# Fitting an antibody to a DUF6508 surface

How does a binder grip a patch where charged and oily side chains sit side by side? Covering the oily ones is favourable, but any polar group that loses its water needs a new partner. That is the problem posed by this site on a DUF6508 domain-containing protein from Nitriliruptor. Nothing here is measured: all structures and effects on binding are computed.

Target: MSETIAGNTGYLGYTGGWAPVCALIEPLERDEPDAIQRLLREAHRSGLVTSFDWPTWMTGRGRELSGHPEQIAGATLEECRRLLVAHVRRDRFVTGHLRAMIDGGEVPTILRRAAELTGNA

Starting antibody Fv: VH: EVQLVESGGGLVQPGGSLRLSCAASGFDIEFRNVHWVRQAPGQGLEWVAYIYGLDGDTSYADSVKGRFTISADTSKNTAYLQMNSLRAEDTAVYYCARVDSRAVSWDSTISFAYWGQGTLVTVSS VL: DIQMTQSPSSLSASVGDRVTITCRASQSISNDLAWYQQKPGKAPKLLIYSTSSLESGVPSRFSGSRSGTDFTLTISSLQPEDFATYYCQQGYWKKIRFTFGQGTKVEIK

Modelled complex:
């Protein structure tokens, strides 16, 4: 069963949605051709990109995480999903947003934490 | 460089249909919203619709909802506006536009930084 | 949807005049307002985003400000190339539905 992560972090029996996305960490860091496009396609295809009030969330808990890799390293799986989705949605409007978040390490940190939590490390 | 080129405008009778095209270059419409904005002769600007090419997310102004359909063919890097049940008040220059925020904050203003030249649709008997 | 009420609908001014155009949002939109200039037969041109930030290449005689839900575009000394129609646009990203003011035509006196 596909579980869109609904606030329960650490659900160990369902890891398939994250696997293709986490596989992109090194391609993204190496700036491989089309790596960001692959991230976008896989995140949508995997069902990770869902609707929620991401702008409000980014003024609260998301702000505590973004820019703080030590905080992301302790994040729940749902927090990783929400933070990734916030960056994915912002990139629709801000030229170069995902490239900047990858170069600054934030997206790889989110994905590494998610990989750890889902057994895809 | 980003460019948007509209085509498909023309004269059509009330109740008729017309399909507009917006050919994009310099960016991939699969990964950016494309918008339609119209302007009736001597009148102001009215946002019409957008599409996000990757997941097909769309939104429509109330004035066109149910009559207009926005779509994208990402293999041609082209967005379309299918206009059905046209009325005289749909007479306008139709622009396609790309939204781009320039501010660095999370609540940055979404503004239309890129516009096409427009294509005229005239709905008249 | 958020309604944008722009005033005046038109004004006449001379080269060198200070011109002020206002736009009122029907609800709070924070600083998420843009201003556009449009000349006849041309597409709109972005002038100001985020209430007061000038787009690249826009002269410093243009400025924007906010008081609550009231937004102002000011042209400090009108130049011949500034005779055009000006539009405000709310860019409130939480809605992803955009509305424009009805426009202000600035004409030569």
């Amino acid at each position: 069963m596909s579980e869109t992560i609904a606030g329960n972090t650490g659900y160990l029996g369902y890891t398939g949605g994250w696997a293709p996305v986490c596989a992109l960490i090194e391609p993204l860091e190496r700036d491989e051709p089309d790596a960001i496009q692959r991230l976008l396609r896989e995140a949508h295809r995997s069902g990770l990109v869902t609707s929620f009030d991401w702008p409000t969330w980014m003024t609260g808990r998301g702000r505590e995480l973004s820019g703080h890799p030590e905080q992301i390293a302790g994040a729940t799986l749902e927090e990783c999903r929400r933070l990734l989705v916030a960056h994915v949605r912002r990139d629709r409007f801000v030229t170069g947003h995902l490239r900047a978040m990858i170069d600054g390490g934030e997206v790889p940190t989110i994905l590494r934490r998610a990989a750890e939590l889902t057994g895809n490390a | 460089e980003v460019q948007l080129v509209e085509s498909g405008g023309g004269l059509v009778q009330p109740g008729g249909s017309l399909r507009l095209s917006c050919a994009a270059s310099g960016f991939d419409i699969e990964f950016r919203n494309v918008h339609w904005v119209r302007q009736a002769p001597g009148q102001g600007l009215e946002w019409v619709a957008y599409i996000y090419g990757l997941d097909g997310d769309t939104s429509y102004a109330d004035s066109v909802k149910g009559r207009f359909t926005i779509s994208a063919d990402t293999s041609k890097n082209t967005a379309y506006l299918q206009m059905n049940s046209l009325r005289a008040e749909d007479t306008a220059v139709y622009y396609c536009a790309r939204v781009d925020s320039r501010a660095v904050s999370w609540d940055s203003t979404i503004s239309f930084a890129y516009w096409g030249q427009g294509t005229l649709v005239t709905v008249s008997s | 949807d958020i309604q944008m009420t722009q005033s005046p609908s038109s004004l006449s001014a001379s080269v060198g005049d200070r011109v002020t155009i206002t736009c009122r949002a029907s609800q709070s939109i924070s600083n998420d307002l843009a201003w556009y200039q449009q000349k006849p037969g041309k597409a709109p041109k972005l002038l100001i985003y985020s209430t007061s930030s000038l787009e690249s290449g826009v002269p410093s005689r243009f400025s924007g400000s906010r008081s609550g839900t009231d937004f102002t575009l000011t042209i400090s000394s009108l130049q011949p190339e500034d005779f055009a129609t000006y539009y405000c646009q709310q860019g409130y990203w939480k809605k992803i539905r955009f509305t424009f003011g009805q426009g202000t035509k600035v004409e030569i006196k």

Numbering is sequential along each chain. Binder residues carry VH or VL, and all others belong to the target. The site centres on R90 to T95, where a helix runs into a loop.

## Trial 1: VH V99T

Q: What verdict would you give VH V99T for binding?

A: Favourable; predicted binding goes up, making this the running best. In CDR-H3, valine rests against target F93. Threonine is similar in size but hydrogen-bonds to the F93 backbone, which probably suits this spot. VH R32 also gains a bond to T95, while VH S101 loses one to F93.

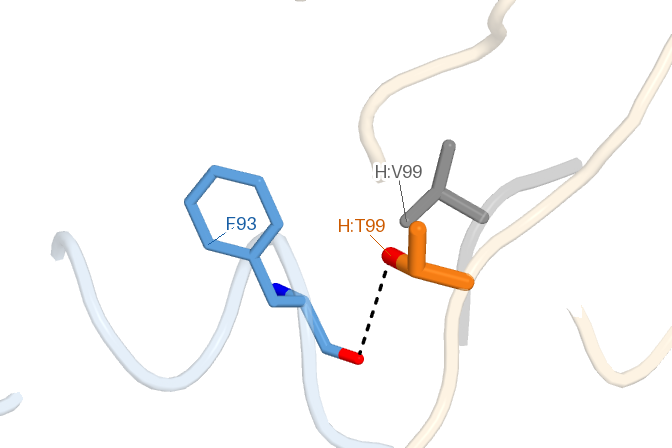
VH V99T beside target F93, with the old side chain gray, the new orange and the target blue. The close-ups each come from a single predicted structure, whose polar contacts are dashed; a bond that most other predictions lack is treated as absent in the text.

## Trial 2: VH F31G and R32H

Q: Is this variant a stronger or weaker binder than the running best?

A: Much weaker, by prediction. In CDR-H1, VH F31 covers Q37, L40 and R41, while VH R32 hydrogen-bonds to R92, F93 and T95. The variant cannot be placed reliably, and neither mutation can be blamed alone.

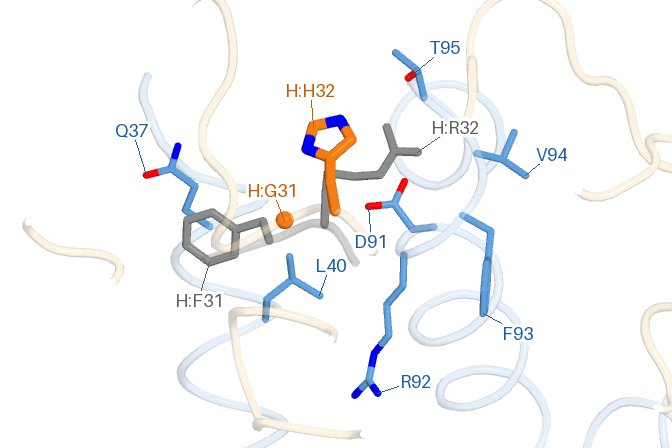
VH F31G and R32H laid onto the earlier pose, near target Q37, L40 and D91 to T95.

## Trial 3: VL G91D

Q: Would VL G91D make a stronger or weaker candidate?

A: Stronger, the prediction suggests, and it joins VH V99T in the running best. Neither residue at this CDR-L3 position touches the target consistently, and VH W106 loses contact with H97, so the contacts leave the gain unexplained.

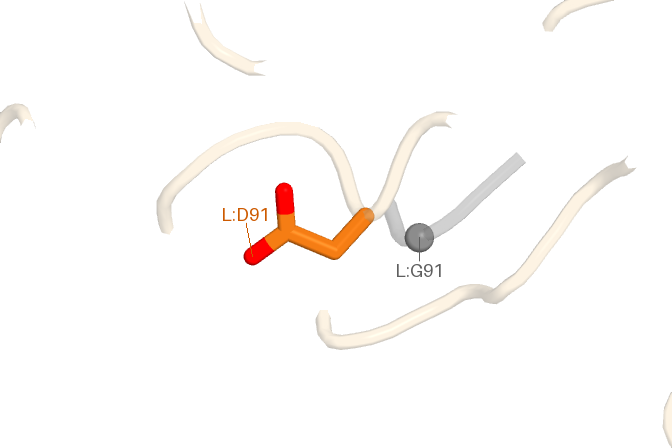
VL G91D, with no target residue close enough to draw.

## Trial 4: VH D55E

Q: What is your verdict on VH D55E?

A: Unfavourable; predicted binding falls sharply. This CDR-H2 aspartate touches H44 and forms a salt bridge with R92. Glutamate keeps only the H44 contact, suggesting that its extra carbon misplaces the charge.

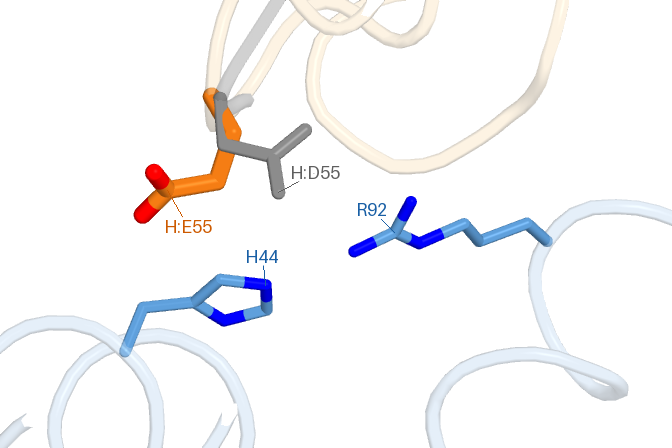
VH D55E beside target H44 and R92.

## Trial 5: VH D100S

Q: Is VH D100S stronger or weaker than the running best?

A: Weaker, as modelled. The CDR-H3 aspartate hydrogen-bonds to both the backbone and side chain of T95. Serine, shorter and uncharged, only grazes that residue, and VH R32 loses its bonds to the target backbone.

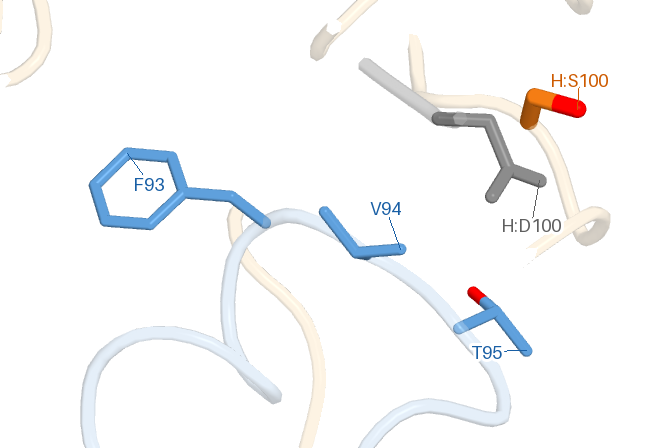
VH D100S beside target F93, V94 and T95.

## Trial 6: VH Y52H and T99A

Q: Would this pair make a stronger or weaker candidate?

A: Far weaker, the prediction says. In CDR-H2, histidine keeps tyrosine's contact with R92 and adds a hydrogen bond, but alanine lacks threonine's bond to F93. The pose shifts and VH N33 lets go of R92. Either mutation could be responsible.

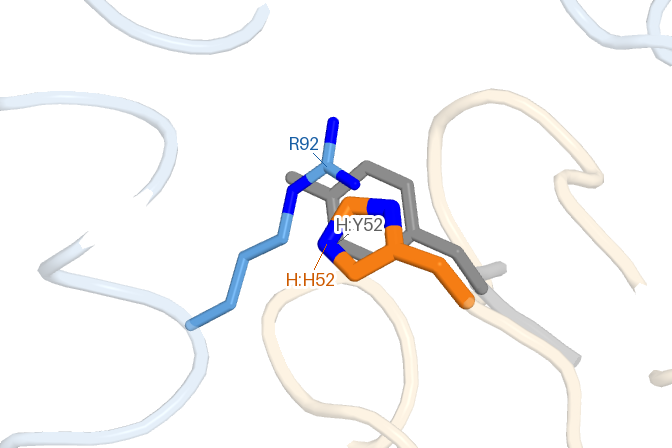
VH Y52H beside target R92, with the old binder laid onto the new pose.

## Trial 7: VH Y52T

Q: How would you judge VH Y52T for binding?

A: Unfavourable; computed binding drops steeply. Threonine still touches R92 and adds F93, but VH R32 loses its bonds to both backbones. A small branched residue may be a poor substitute for a broad ring against arginine.

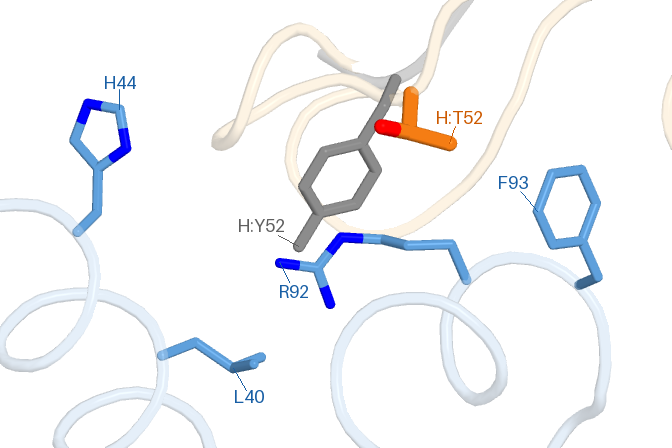
VH Y52T among target L40, H44, R92 and F93.

## Trial 8: VH N33S and T99V

Q: Does this variant bind more or less strongly than the running best?

A: Much less, by prediction. In CDR-H1, serine retains asparagine's backbone bond with R92 but stops packing against it. Valine gives up the bond to F93. Both losses plausibly contribute.

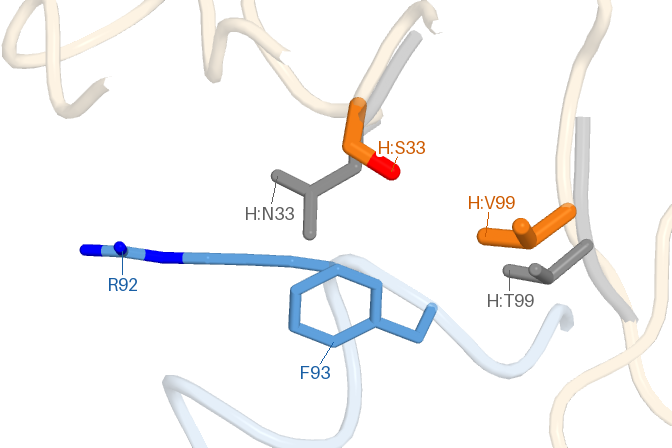
VH N33S and T99V beside target R92 and F93.

## Trial 9: VH W106Q

Q: Would VH W106Q be a stronger or weaker candidate?

A: Neither; it is predicted to be about equivalent, and tryptophan stays. The CDR-H3 ring nestles among W54, M58, A86, H87 and R90. Glutamine instead hydrogen-bonds to S66 and, through its backbone, R90, which may offset the lost packing.

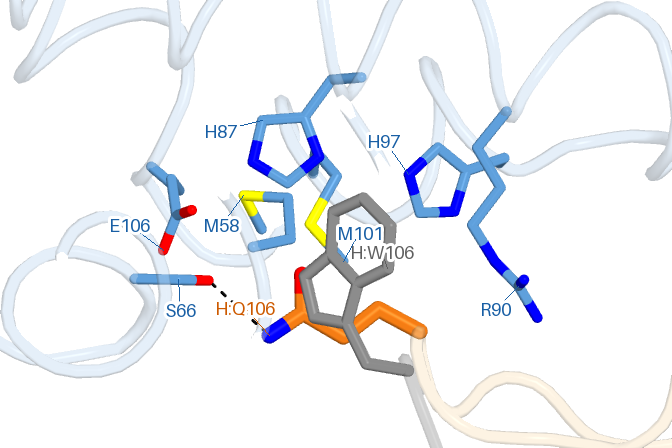
VH W106Q among target residues including M58, S66, H87 and R90.

## Trial 10: VH F31I

Q: What verdict would you give VH F31I?

A: Unfavourable; predicted binding goes down a long way. Isoleucine keeps phenylalanine's contacts with Q37 and L40 but misses R41, and neighbouring VH R32 trades its bonds to the target backbone for a salt bridge with D91. The flat ring may help seat the whole loop.

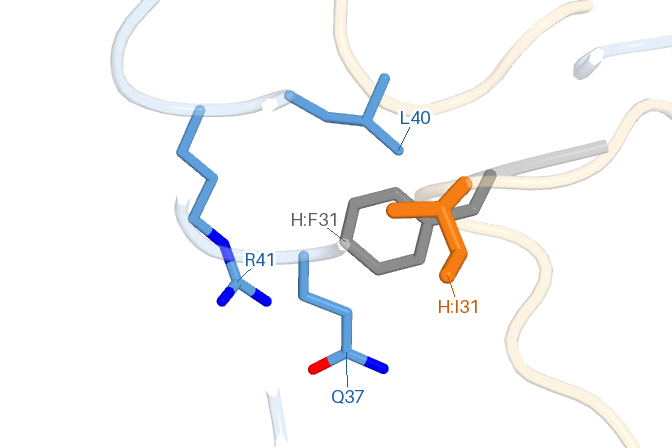
VH F31I beside target Q37, L40 and R41.

## Trial 11: VH E30D and Y52D

Q: Is this variant stronger or weaker than the running best?

A: Far weaker, as computed. Shortening VH E30 in CDR-H1 breaks its salt bridge with R41. VH D52 still touches R92 and gains salt bridges with it and R89. These new pairs apparently cannot repay the lost bridge, the lost ring or both.

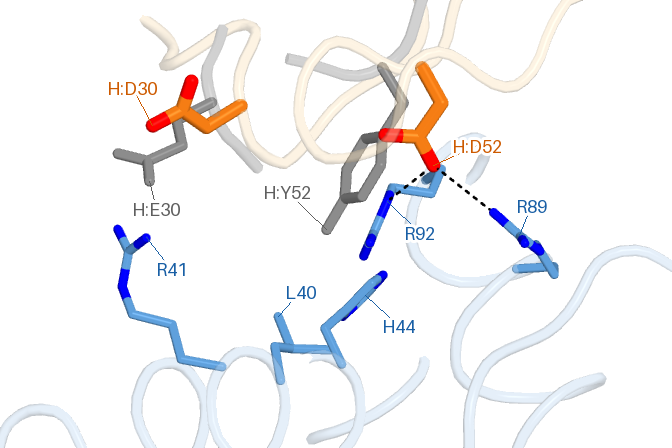
VH E30D and Y52D near target R41, R89 and R92.

## Trial 12: VH N33Q

Q: Would VH N33Q strengthen or weaken the candidate?

A: It is predicted to weaken it greatly. Glutamine still touches F93 but loses asparagine's packing and backbone bond with R92. The amide is unchanged, so length is the likely problem.

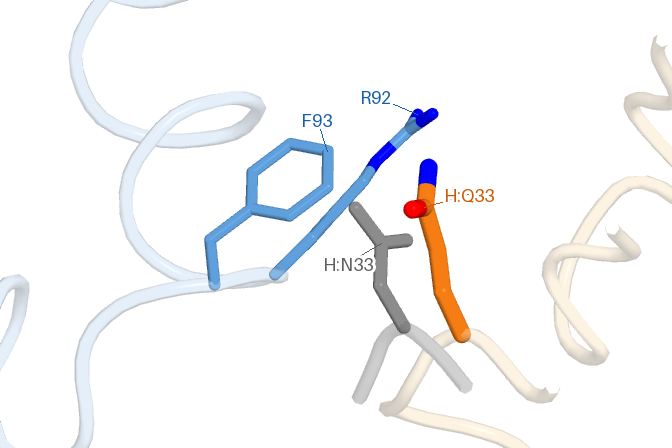
VH N33Q beside target R92 and F93.

## Trial 13: VH T99V and V104P

Q: What is your verdict on this CDR-H3 pair?

A: Unfavourable; modelled binding goes down. VH V99 touches F93 without threonine's hydrogen bond. VH V104 leans on target A100, whereas proline merely brushes R90. Their separate costs are unknown.

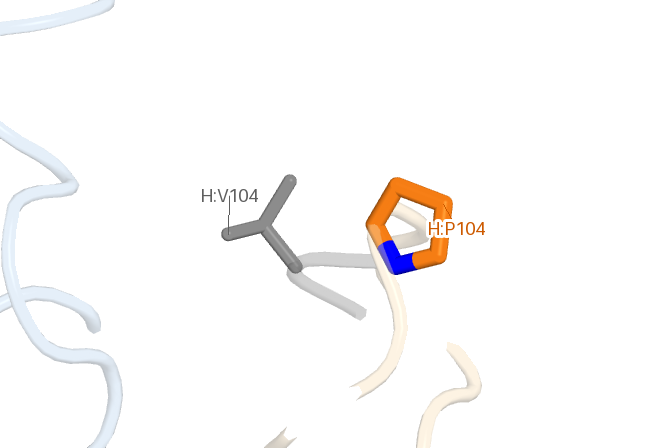
VH V104P, with the old binder laid onto the new pose and no target residue close enough to draw.

## Trial 14: VH Y52R

Q: Is VH Y52R a stronger or weaker binder than the running best?

A: Much weaker, by prediction, and no dependable bound arrangement emerges. Tyrosine lies against R92, so an arginine here probably meets repulsion from a like charge.

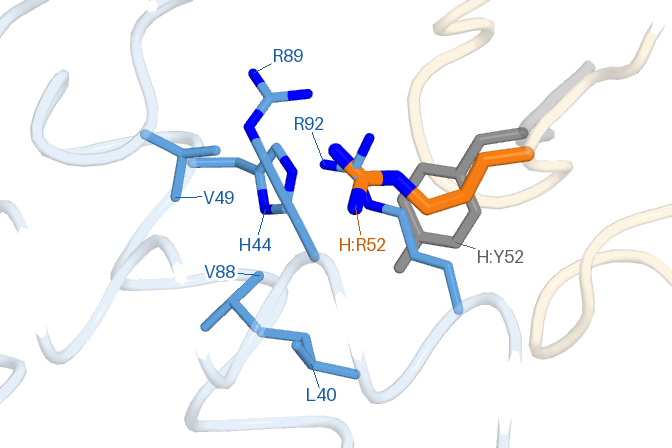
VH Y52R laid onto the earlier pose, near target H44, R89 and R92.

## Trial 15: VH D100E

Q: Would VH D100E make a stronger or weaker candidate?

A: Weaker, the prediction suggests. Glutamate keeps the bond to the T95 side chain but loses the one to its backbone. Together with the serine result, this implies that aspartate has the reach to make both.

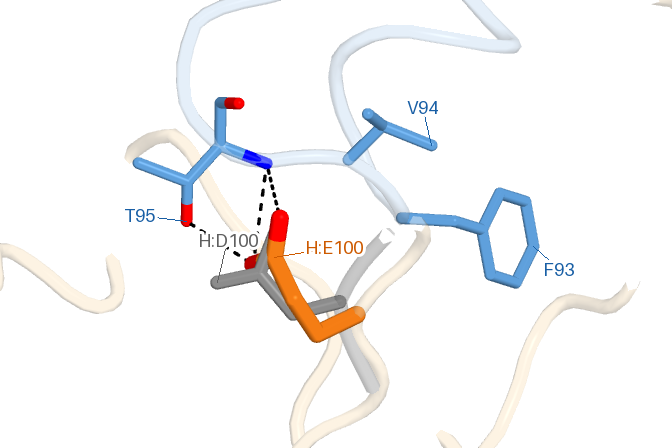
VH D100E beside target F93, V94 and T95.

## Trial 16: VH E30R and Y50I

Q: How would you judge this pair for binding?

A: Unfavourable; predicted binding falls heavily. VH E30R replaces a salt bridge with a positive charge beside R41. In CDR-H2, isoleucine touches F93 as tyrosine does, but VH H35 loses that contact. Repulsion is a plausible cause, though it is not tested alone.

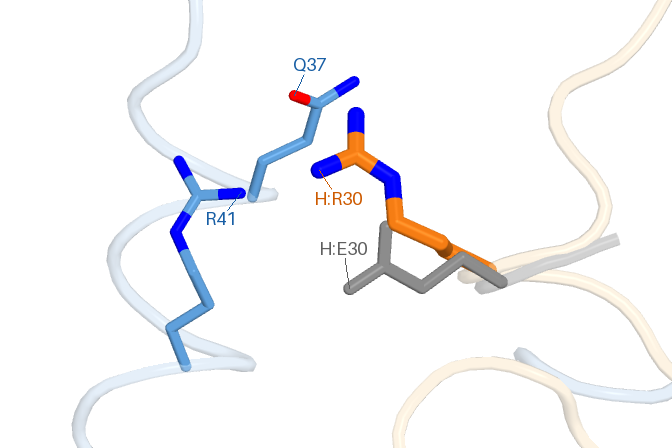
VH E30R beside target Q37 and R41.

## Trial 17: VH R32Q and VL W93M

Q: Is this variant stronger or weaker than the running best?

A: Stronger, by prediction, and both mutations are kept. VH R32 bonds to T95 and the backbones of R92 and F93, whereas glutamine bonds to the backbones of D91 and R92. In CDR-L3, tryptophan's glancing contact with R90 gives way to methionine's light touch on P55 and T56. Neither mutation can claim the gain alone.

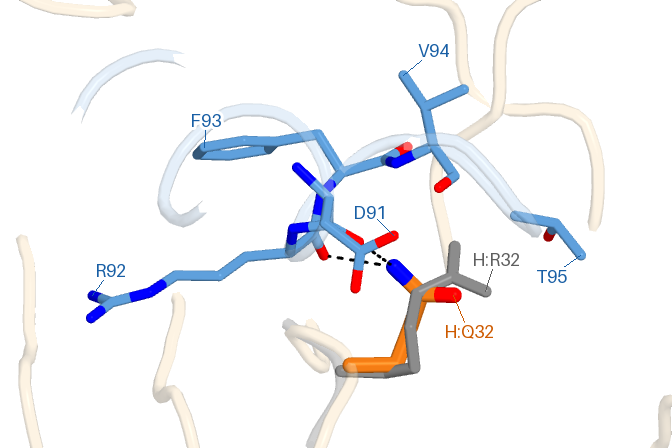
VH R32Q beside target D91 to T95.

## The design with VH R32Q, VH V99T, VL G91D and VL W93M

These four mutations give the overall best design, with a confidently modelled interface and far better predicted binding than the start.

Final sequence: VH: EVQLVESGGGLVQPGGSLRLSCAASGFDIEFQNVHWVRQAPGQGLEWVAYIYGLDGDTSYADSVKGRFTISADTSKNTAYLQMNSLRAEDTAVYYCARTDSRAVSWDSTISFAYWGQGTLVTVSS VL: DIQMTQSPSSLSASVGDRVTITCRASQSISNDLAWYQQKPGKAPKLLIYSTSSLESGVPSRFSGSRSGTDFTLTISSLQPEDFATYYCQQDYMKKIRFTFGQGTKVEIK

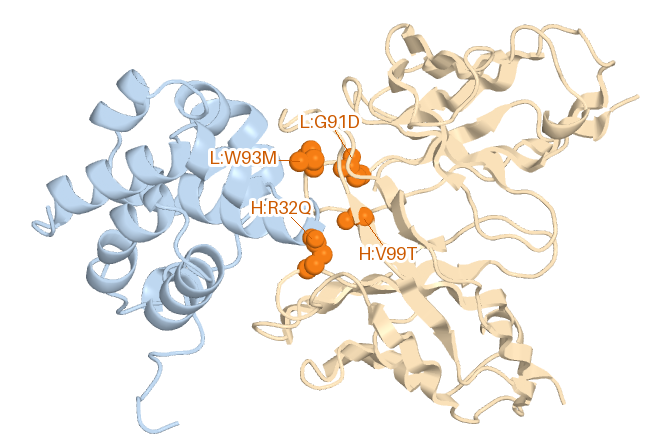
The whole complex, with the target pale blue, the binder pale orange and the changed side chains as orange spheres.

## What this target wants

The predictions favor a binder that hydrogen-bonds along the target backbone from D91 to T95, using asparagine at VH 33, threonine at VH 99 and aspartate at VH 100. Glutamine at VH 32 joins them, at least when paired with VL M93. Target F93 is surrounded by VH H35, VH Y50, VH I110, VL I96 and VL F98.

Around that centre, they favor aromatic rings at VH 31 and VH 52, and acids of suitable length: VH E30 for R41 and VH D55 for R92. VH 106 accepts tryptophan or glutamine, and VL D91 helps without a steady contact.

They disfavor positive charges facing the target's arginines, smaller replacements for those two rings, and lengthening a well-placed polar side chain. At VH 33, VH 55 and VH 100, one extra carbon is enough to lower predicted binding.